User: The target is a YozE family protein from Paenibacillus.

Target sequence: MNRYSRSLVVDGVEIPWTFKIWLSNFKKAELPIGSLAVDILRDKNFPDNDSFNEIFEYLQSQTNDPDILETFKLVWNFYQAST

Starting binder: SEERLRRKEEELEELLEEAEEPMRSLIRTELALIRAAREERRNEYILEAMVALFPDNPEAREVAKRVFERYAEEGGGPDEAAARAIRIVEREFQ

Backbone model:
Amino acid sequence: MNRYSRSLVVDGVEIPWTFKIWLSNFKKAELPIGSLAVDILRDKNFPDNDSFNEIFEYLQSQTNDPDILETFKLVWNFYQAST
Amino acid sequence: SEERLRRKEEELEELLEEAEEPMRSLIRTELALIRAAREERRNEYILEAMVALFPDNPEAREVAKRVFERYAEEGGGPDEAAARAIRIVEREFQ
């Protein structure tokens, strides 16, 4: 099963393009998206895949803050629109 | 503050569970006002977050903003408007 929506080419090798990789491009942003990116990059246990359900379930296990969960849903919508 | 509005909405929803008329009608009126204010703030938040995707391209930010504003009051609301704006900008600015 293909778990990735697109890929990168690095040194002639095609590698998976994931939500985490896409989000890392915004770690310098001062807005909520940048804060989310920084937190995710610091989290060694954050899922390294492209599954909305796996990532959302992980976030629910880590926080009860509805603002974080809503921010993730919003950013995922942006990610899907960009890919 | 968004947190203050959310807390007020939650408080009023709790009061509504036990309230009787005429208090229920008053609570529903206040809830409608708070929900409208939260919807407006959410639209502004989504717009601001969306344009942050294009930090180095002022033209892309302006196009995204115009598309978002045009479609924010249609169909699926601000979430769909943002998705449409992003798709248009990605197509136009590769």

All structures and binding changes here are computational predictions, not measurements.

Should I prioritize Ala83Asp when choosing which binders to make?

Reply: No, deprioritize it; predicted binding falls. Ala83, in the binder's fifth helix, only grazes target Asn77 and Ala81, and with aspartate the binder has no reliable placement. A charge may be costly beside these neutral residues, where it could lose water without gaining a partner. The starting binder remains the working design.

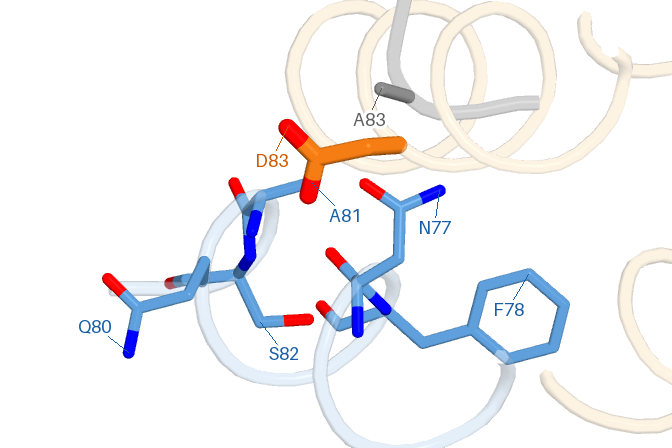
Ala83Asp overlaid on the earlier pose, with the old side chain gray, the new one orange, and target residues including Asn77 and Ala81 blue. These views use one predicted model apiece and draw its polar contacts as dashes; some don't hold up in repeat predictions, and the text doesn't count them.

User: Classify the effect of Ala52Leu on interface affinity: enhancing, neutral, or detrimental?

Reply: Detrimental, as modelled. Ala52, in binder helix 3, rests against target Leu31, and the leucine variant cannot be positioned with confidence. The spot may have room for little more than a methyl group, so alanine stays.

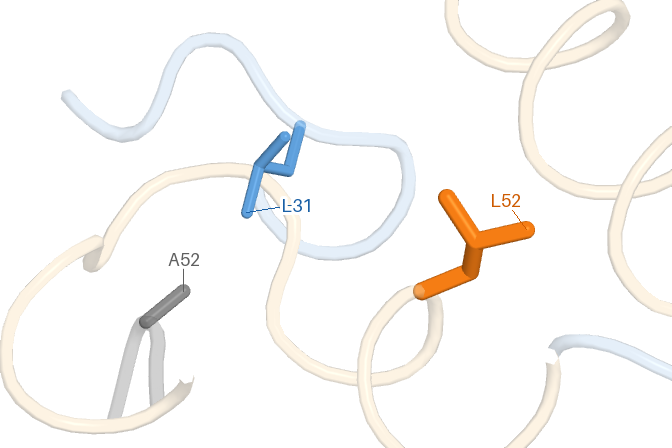
Ala52Leu overlaid on the earlier pose, beside target Leu31.

User: Judge the variant with Tyr45Phe, Ala52Met and Ala83Gln: does binding to the target drop?

Reply: Yes, it is predicted to drop. Tyr45, in binder helix 3, touches target Pro32 and Leu74 and hydrogen-bonds to Thr71. Phenylalanine lacks its hydroxyl, while both alanines give way to much longer side chains. A lost bond or crowding could be responsible, but no dependable pose emerges to tell them apart. None of these mutations is kept.

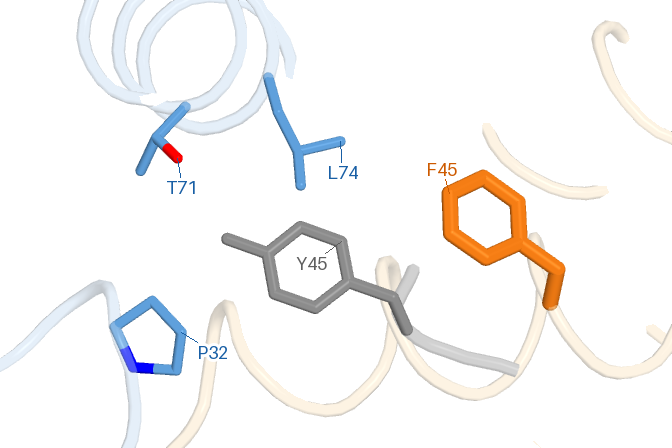
Tyr45Phe overlaid on the earlier pose, near target Pro32, Thr71 and Leu74.

User: Would you expect Glu21Met, Leu53Met and Ala83Met together to loosen this binder's hold on the target?

Reply: No, I expect them to tighten it, and this becomes the working design. Glu21, in a binder loop, has no lasting contact, whereas Met21 lies against target Asp39 and Arg42. In helix 3, Met53 keeps leucine's aromatic partners, target Trp22, Phe26 and Phe78. Met83 turns a light touch on target Asn77 and Ala81 into fuller packing.

The binder also shifts: its Lys8 gains salt bridges to target Asp65 and Asp67, its Tyr45 loses the bond to target Thr71, and its Tyr45 and Ile46 leave target Leu74. Flexible methionines may follow the surface better, but no single mutation can take the credit.

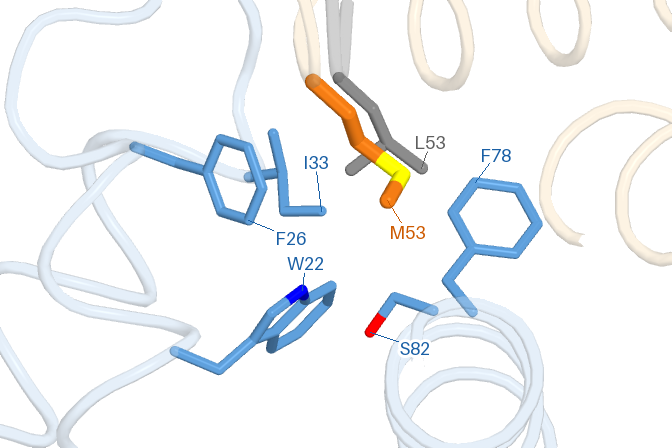
Leu53Met among target Trp22, Phe26 and Phe78.

User: Should I prioritize Tyr45Glu?

Reply: No, predicted binding falls sharply. Binder Tyr45 now leans on target Pro32, and with glutamate the complex becomes uncertain. Aromatic rings stack well against proline, and a charged carboxylate is probably a poor substitute. Tyrosine stays.

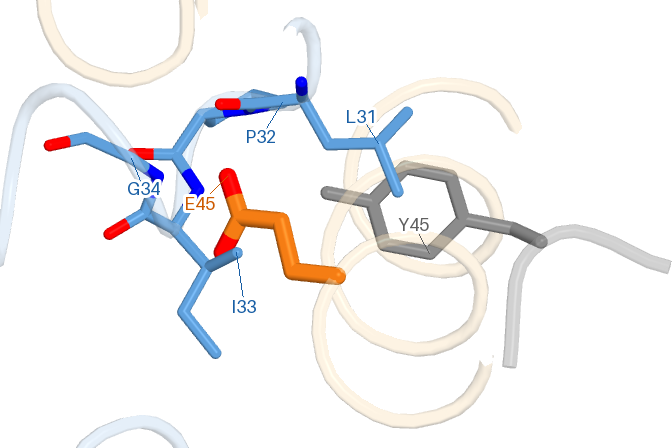
Tyr45Glu overlaid on the earlier pose, near target Leu31, Pro32 and Ile33.

User: Is Ala49Ile with Met83Tyr enhancing, neutral, or detrimental?

Reply: Enhancing, in the prediction, and both join the working design. Ala49, in binder helix 3, only brushes target Leu31 and Phe78, while isoleucine settles against Ile33 and Phe78, plausibly filling a hydrophobic gap. Binder Tyr83 keeps methionine's contacts with target Asn77 and Ala81 and adds Gln80.

Elsewhere, binder Ala52 meets target Phe26 and the backbone of binder Asp79 bonds to target Asn77, though binder Pro22 and Tyr45 lose packing. Either mutation, or both, could supply the gain.

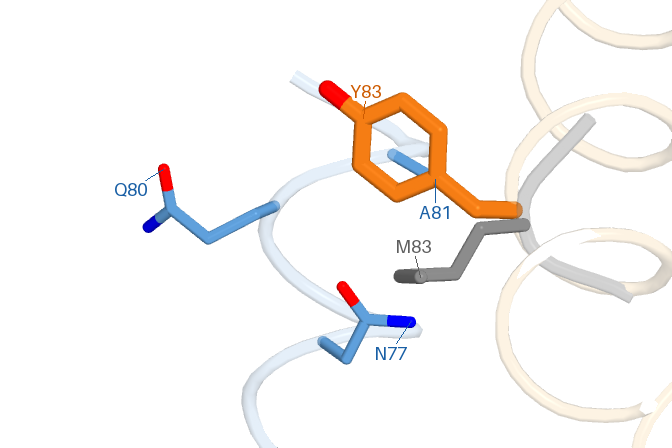
Met83Tyr beside target Asn77, Gln80 and Ala81.

User: Judge the Leu15Ala variant: does binding drop?

Reply: No, computed binding holds steady. Leu15, in binder helix 1, only skims target Asp65 and Ile68, and alanine makes no consistent contact. There seems to be little to lose here. The working design keeps leucine.

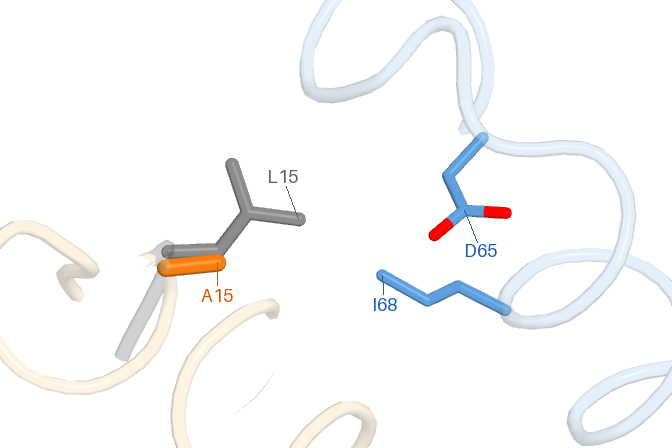
Leu15Ala near target Asp65 and Ile68.

User: Would you expect Tyr45Arg with Met53Leu to loosen the hold?

Reply: Yes, the predicted hold loosens greatly, so neither is kept. Binder Tyr45 lightly touches target Leu31 and Pro32, and binder Met53 sits against target Trp22, Phe26 and Phe78. The variant has no trustworthy pose. Since the starting binder accommodates Leu53, and Tyr45Glu also fares badly, I suspect the charge at 45, though the effects are not separated.

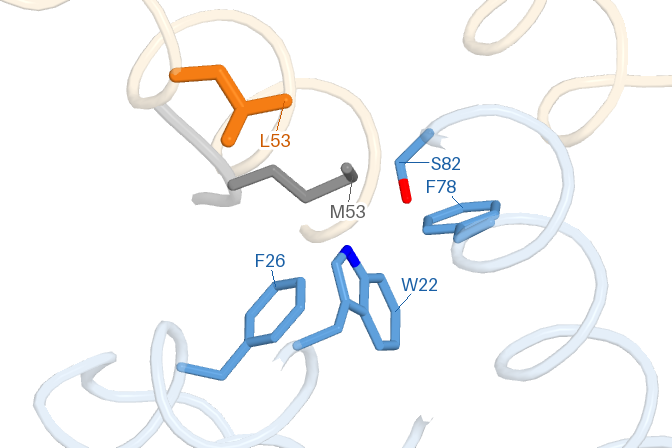
Met53Leu overlaid on the earlier pose, among target Trp22, Phe26 and Phe78.

User: Does Ser25Asn deserve priority among binders to make?

Reply: Yes, predicted binding rises substantially, and Asn25 enters the working design. Ser25, in binder helix 2, touches target Ser35, Leu36 and Asp39, hydrogen-bonding to Asp39 and the Ser35 backbone. Asparagine gives up that backbone bond but still touches Ser35 and Leu36 and bonds to Asp39.

Around it, binder Arg24 gains a salt bridge to target Asp39, binder Pro22 meets that same aspartate, and binder Met21 reaches target Asp43, although binder Asp79 loses its backbone bond. The longer amide may hold the helix at a spacing that suits its neighbours.

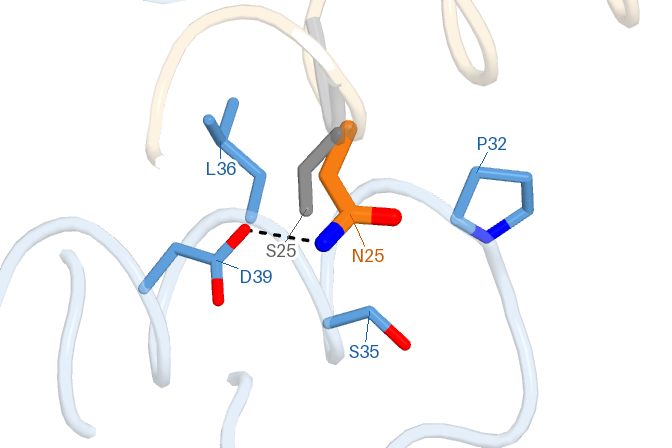
Ser25Asn beside target Ser35, Leu36 and Asp39.

User: Classify Asn25Gly with Thr29Met: enhancing, neutral, or detrimental?

Reply: Detrimental to predicted affinity, so neither carries forward. Thr29, in binder helix 2, touches target Thr71, and methionine adds Pro32, Ile33, Leu36 and Val75. Binder Gly25, however, loses the packing against target Ser35 and Leu36 and bonds to Asp39 through its own backbone. Binder Pro22 and Arg24 lose that aspartate too. These losses, along with glycine's tendency to weaken helices, may outweigh the wider packing.

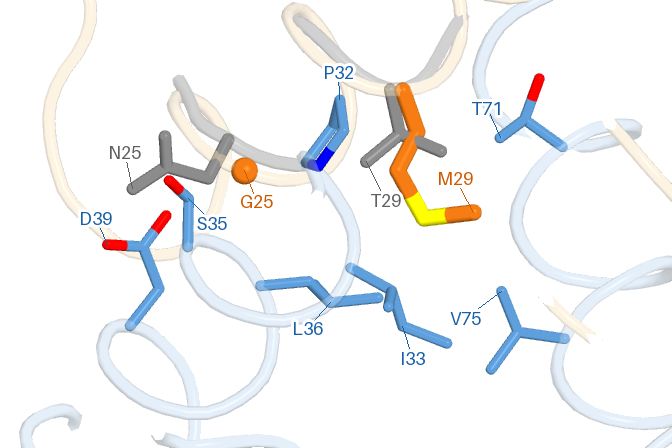
Thr29Met and Asn25Gly, with target residues including Leu36, Asp39 and Thr71.

User: Judge Tyr83Leu: does binding drop?

Reply: No, it stays about level in the model. Both binder side chains cover target Asn77 and Ala81, with leucine trading Gln80 for Phe78. Binder Pro22, Ile49 and Arg87 lose contacts at little apparent cost. Position 83 seems to need largely nonpolar bulk more than a ring. The working design retains tyrosine.

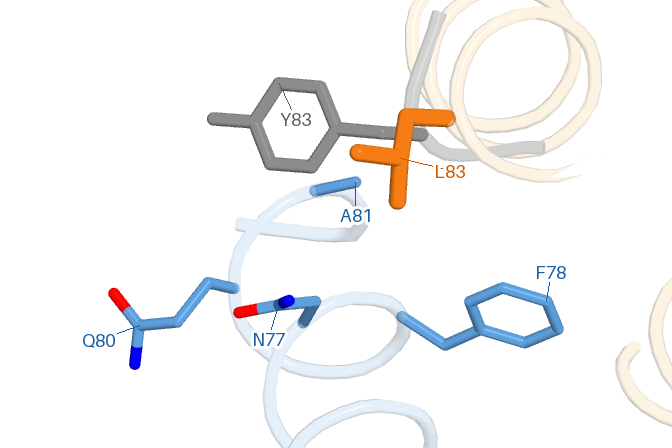
Tyr83Leu beside target Asn77, Phe78, Gln80 and Ala81.

User: Would you expect Leu26Met to loosen the hold?

Reply: Yes, the modelled hold loosens, so leucine stays. Leu26, in binder helix 2, nestles among target Leu36, Ile68, Thr71 and Phe72, and methionine meets the same residues. Other contacts are both gained and lost, so the contacts do not explain the result. Branched, less flexible leucine may simply fit better.

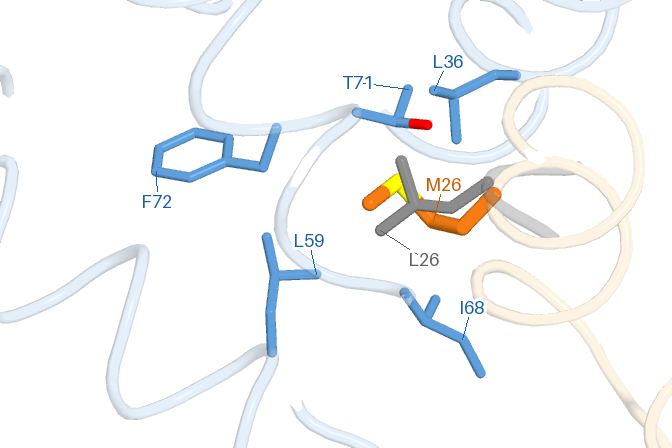
Leu26Met among target Leu36, Ile68, Thr71 and Phe72.

User: Should I prioritize Ile86His?

Reply: No, predicted binding falls steeply, and the mutation is set aside. Ile86, in binder helix 5, lies against target Phe78, Ala81 and Ser82. Histidine loses Ser82 but keeps the others and hydrogen-bonds to the Phe78 backbone, while binder Pro22 gains target Asp43 and Phe46. These gains apparently cannot repay the cost of putting a polar ring in place of hydrophobic packing.

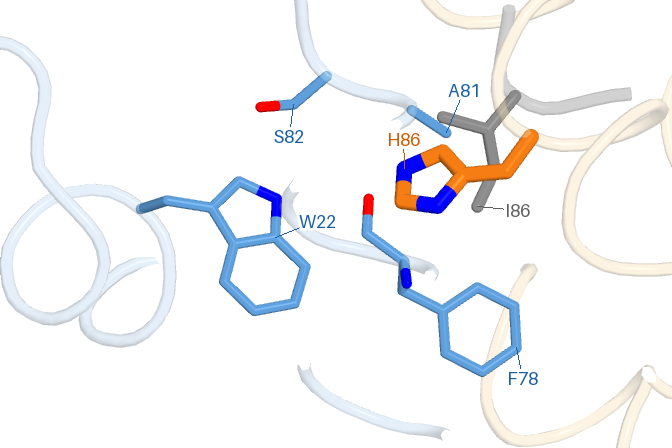
Ile86His near target Trp22, Phe78, Ala81 and Ser82.

User: How would you classify Arg4Pro with Leu26Glu: enhancing, neutral, or detrimental?

Reply: Strongly detrimental, by prediction, and neither is kept. Binder position 4 has no persistent target contact either way, though proline could disturb helix 1. Binder Glu26 loses all of leucine's packing. The binder shifts, and its Lys8 loses the salt bridges to target Asp65 and Asp67 while its Arg6 and Tyr45 find new contacts. A charge facing a hydrophobic patch is the likelier cause, but proline may contribute.

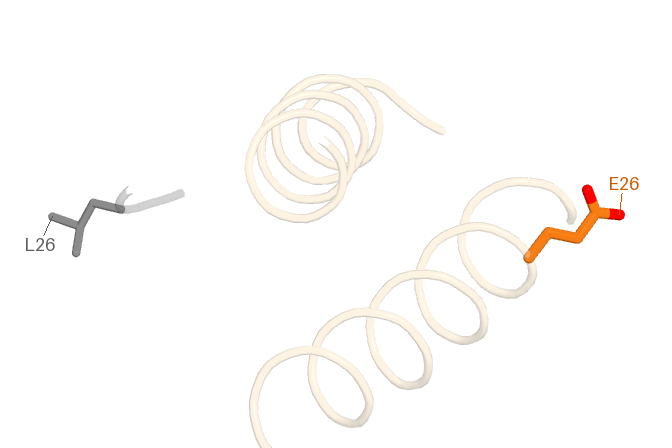
Leu26Glu with the old binder overlaid on the new pose, and no target residue close enough to draw.

User: Judge Leu26Ile with Arg87Val: does binding drop?

Reply: Yes, computed binding drops, leaving the working design unchanged. Binder Ile26 keeps target Leu36, Ile68 and Thr71 but exchanges Phe72 for Leu59. In binder helix 5, Val87 still touches target Ala81 but lacks arginine's hydrogen bond to the Thr83 backbone. Either the altered branching or the missing bond could matter.

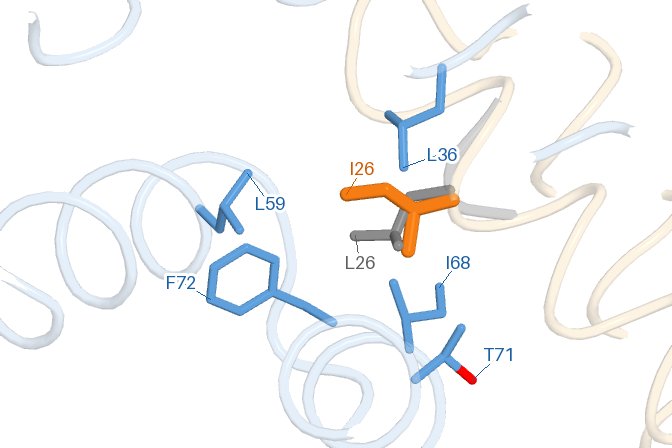
Leu26Ile among target Leu36, Leu59, Ile68, Thr71 and Phe72.

User: Would you expect Asn25His with Glu30Tyr to loosen the hold?

Reply: Yes, I expect it to loosen a great deal, so both are dropped. Binder Asn25 bonds to target Asp39. Glu30, also in binder helix 2, bonds to target Thr71 but sits near the like charge of target Asp67. Tyrosine would remove that repulsion, yet the variant finds no convincing placement. The bulky rings may crowd this helix face and disrupt its bonds, with the share of each unknown.

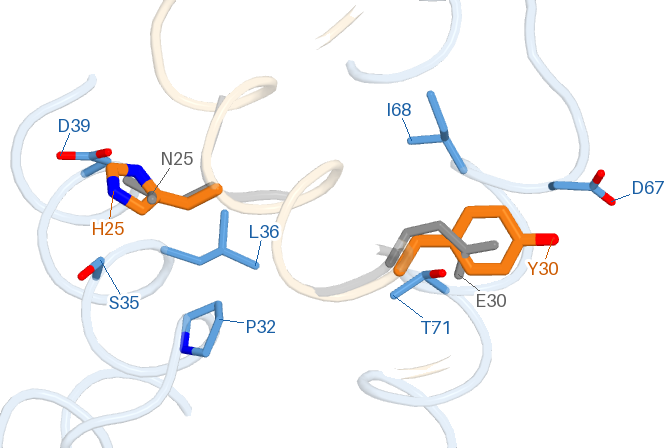
Asn25His and Glu30Tyr, with target residues including Asp39, Asp67 and Thr71.

User: Is Ile86Trp one to prioritize?

Reply: No, predicted binding is much weaker, so isoleucine stays. Tryptophan keeps target Ala81 and Ser82 but loses Phe78. Binder Tyr83 also leaves target Gln80, binder Arg87 loses its bond to target Thr83, and binder Glu90 loses its salt bridge to target Arg6. The large ring probably keeps helix 5 from seating closely.

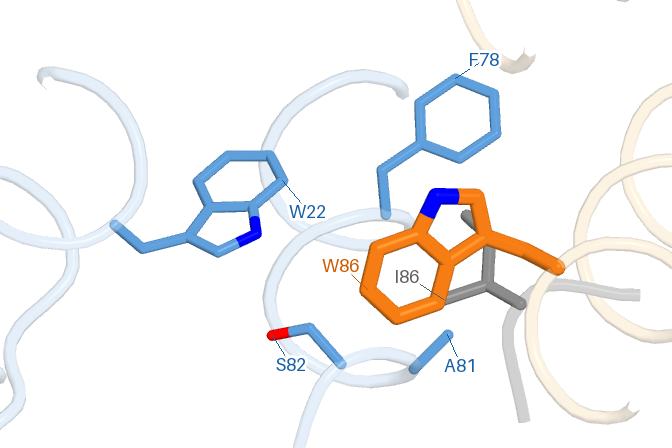
Ile86Trp near target Trp22, Phe78, Ala81 and Ser82.

User: Classify Gln94Glu: enhancing, neutral, or detrimental?

Reply: Neutral, as computed. Gln94, at the binder's C-terminus, has only a glancing contact with target Arg6. Glutamate forms no stable contact despite its complementary charge, perhaps because the chain end is mobile. Glutamine stays.

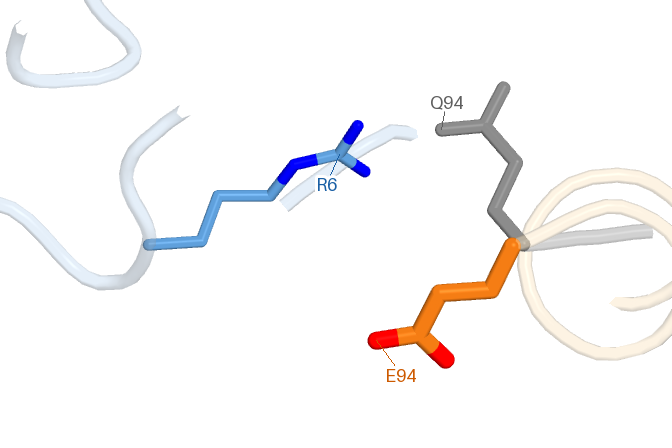
Gln94Glu near target Arg6.

User: Judge the variant with Leu33Phe, Ile86Met and Arg87Ile: does binding drop?

Reply: Yes, it drops heavily in the prediction, and none is adopted. Leu33, in binder helix 2, just reaches target Thr71 and Leu74. Binder Ile86 rests against target Phe78, Ala81 and Ser82, and binder Arg87 bonds to the backbone of target Thr83, which an isoleucine side chain cannot do. Disturbing helix 5 is a plausible cause, but the pose is uncertain and Phe33 could also cause crowding.

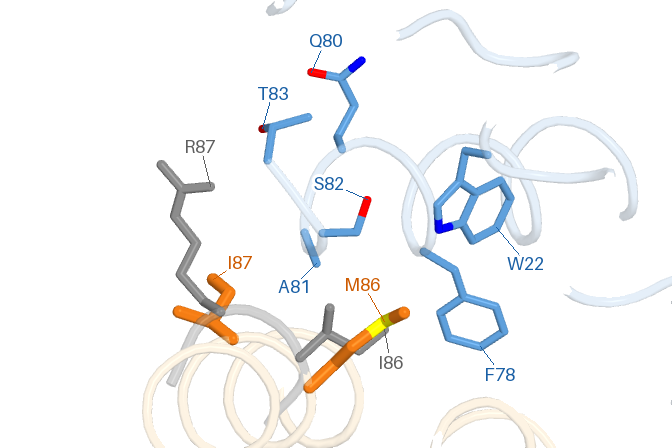
Ile86Met and Arg87Ile, with target residues including Phe78, Ala81, Ser82 and Thr83.

User: Which design is best overall, and what does this target want from a binder?

Reply: The best is the working design, carrying Glu21Met, Ser25Asn, Ala49Ile, Leu53Met and Ala83Tyr relative to the start. It is predicted to bind far better than the starting binder, with a confidently modelled interface.

Its sequence: SEERLRRKEEELEELLEEAEMPMRNLIRTELALIRAAREERRNEYILEIMVAMFPDNPEAREVAKRVFERYAEEGGGPDEAAYRAIRIVEREFQ

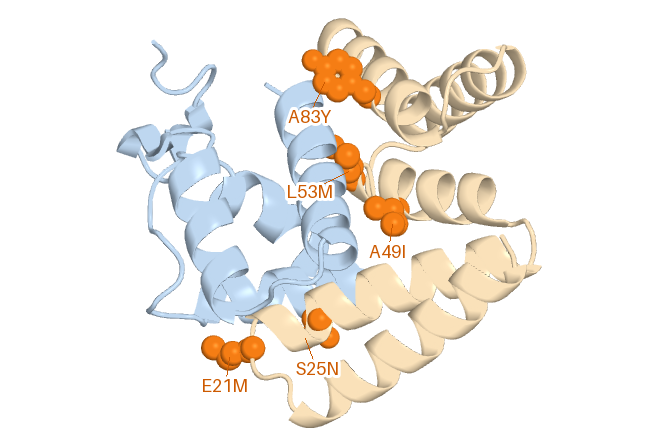
The whole final complex, with the target pale blue, the binder pale orange, and side chains that differ from the start as orange spheres.

The predictions favor well-fitted hydrophobic side chains on two target patches. Around target Leu36, Ile68 and Phe72, binder Leu26 does better than even methionine. Around target Trp22, Phe26 and Phe78, the favored design uses Ile49, Met53 and a small Ala52, with a compact, nonpolar Ile86 beside target Phe78. Binder position 83 takes tyrosine or leucine about equally well. Binder Met21, Ile49 and Met53 each arrive with other mutations, so their individual value is uncertain.

They also favor polar partners for the target's acidic residues: binder Asn25 and Arg24 at target Asp39, and binder Lys8 at target Asp65 and Asp67. Of these, only Asn25 is tested alone.

On the binder, the predictions argue against aspartate at 83, glutamate at 45, leucine at 52, and histidine or tryptophan at 86. Combined mutations also cast doubt on glutamate at 26, arginine at 45, and glycine or histidine at 25. Overall, they favor matching each site's size and polarity over simply adding contacts.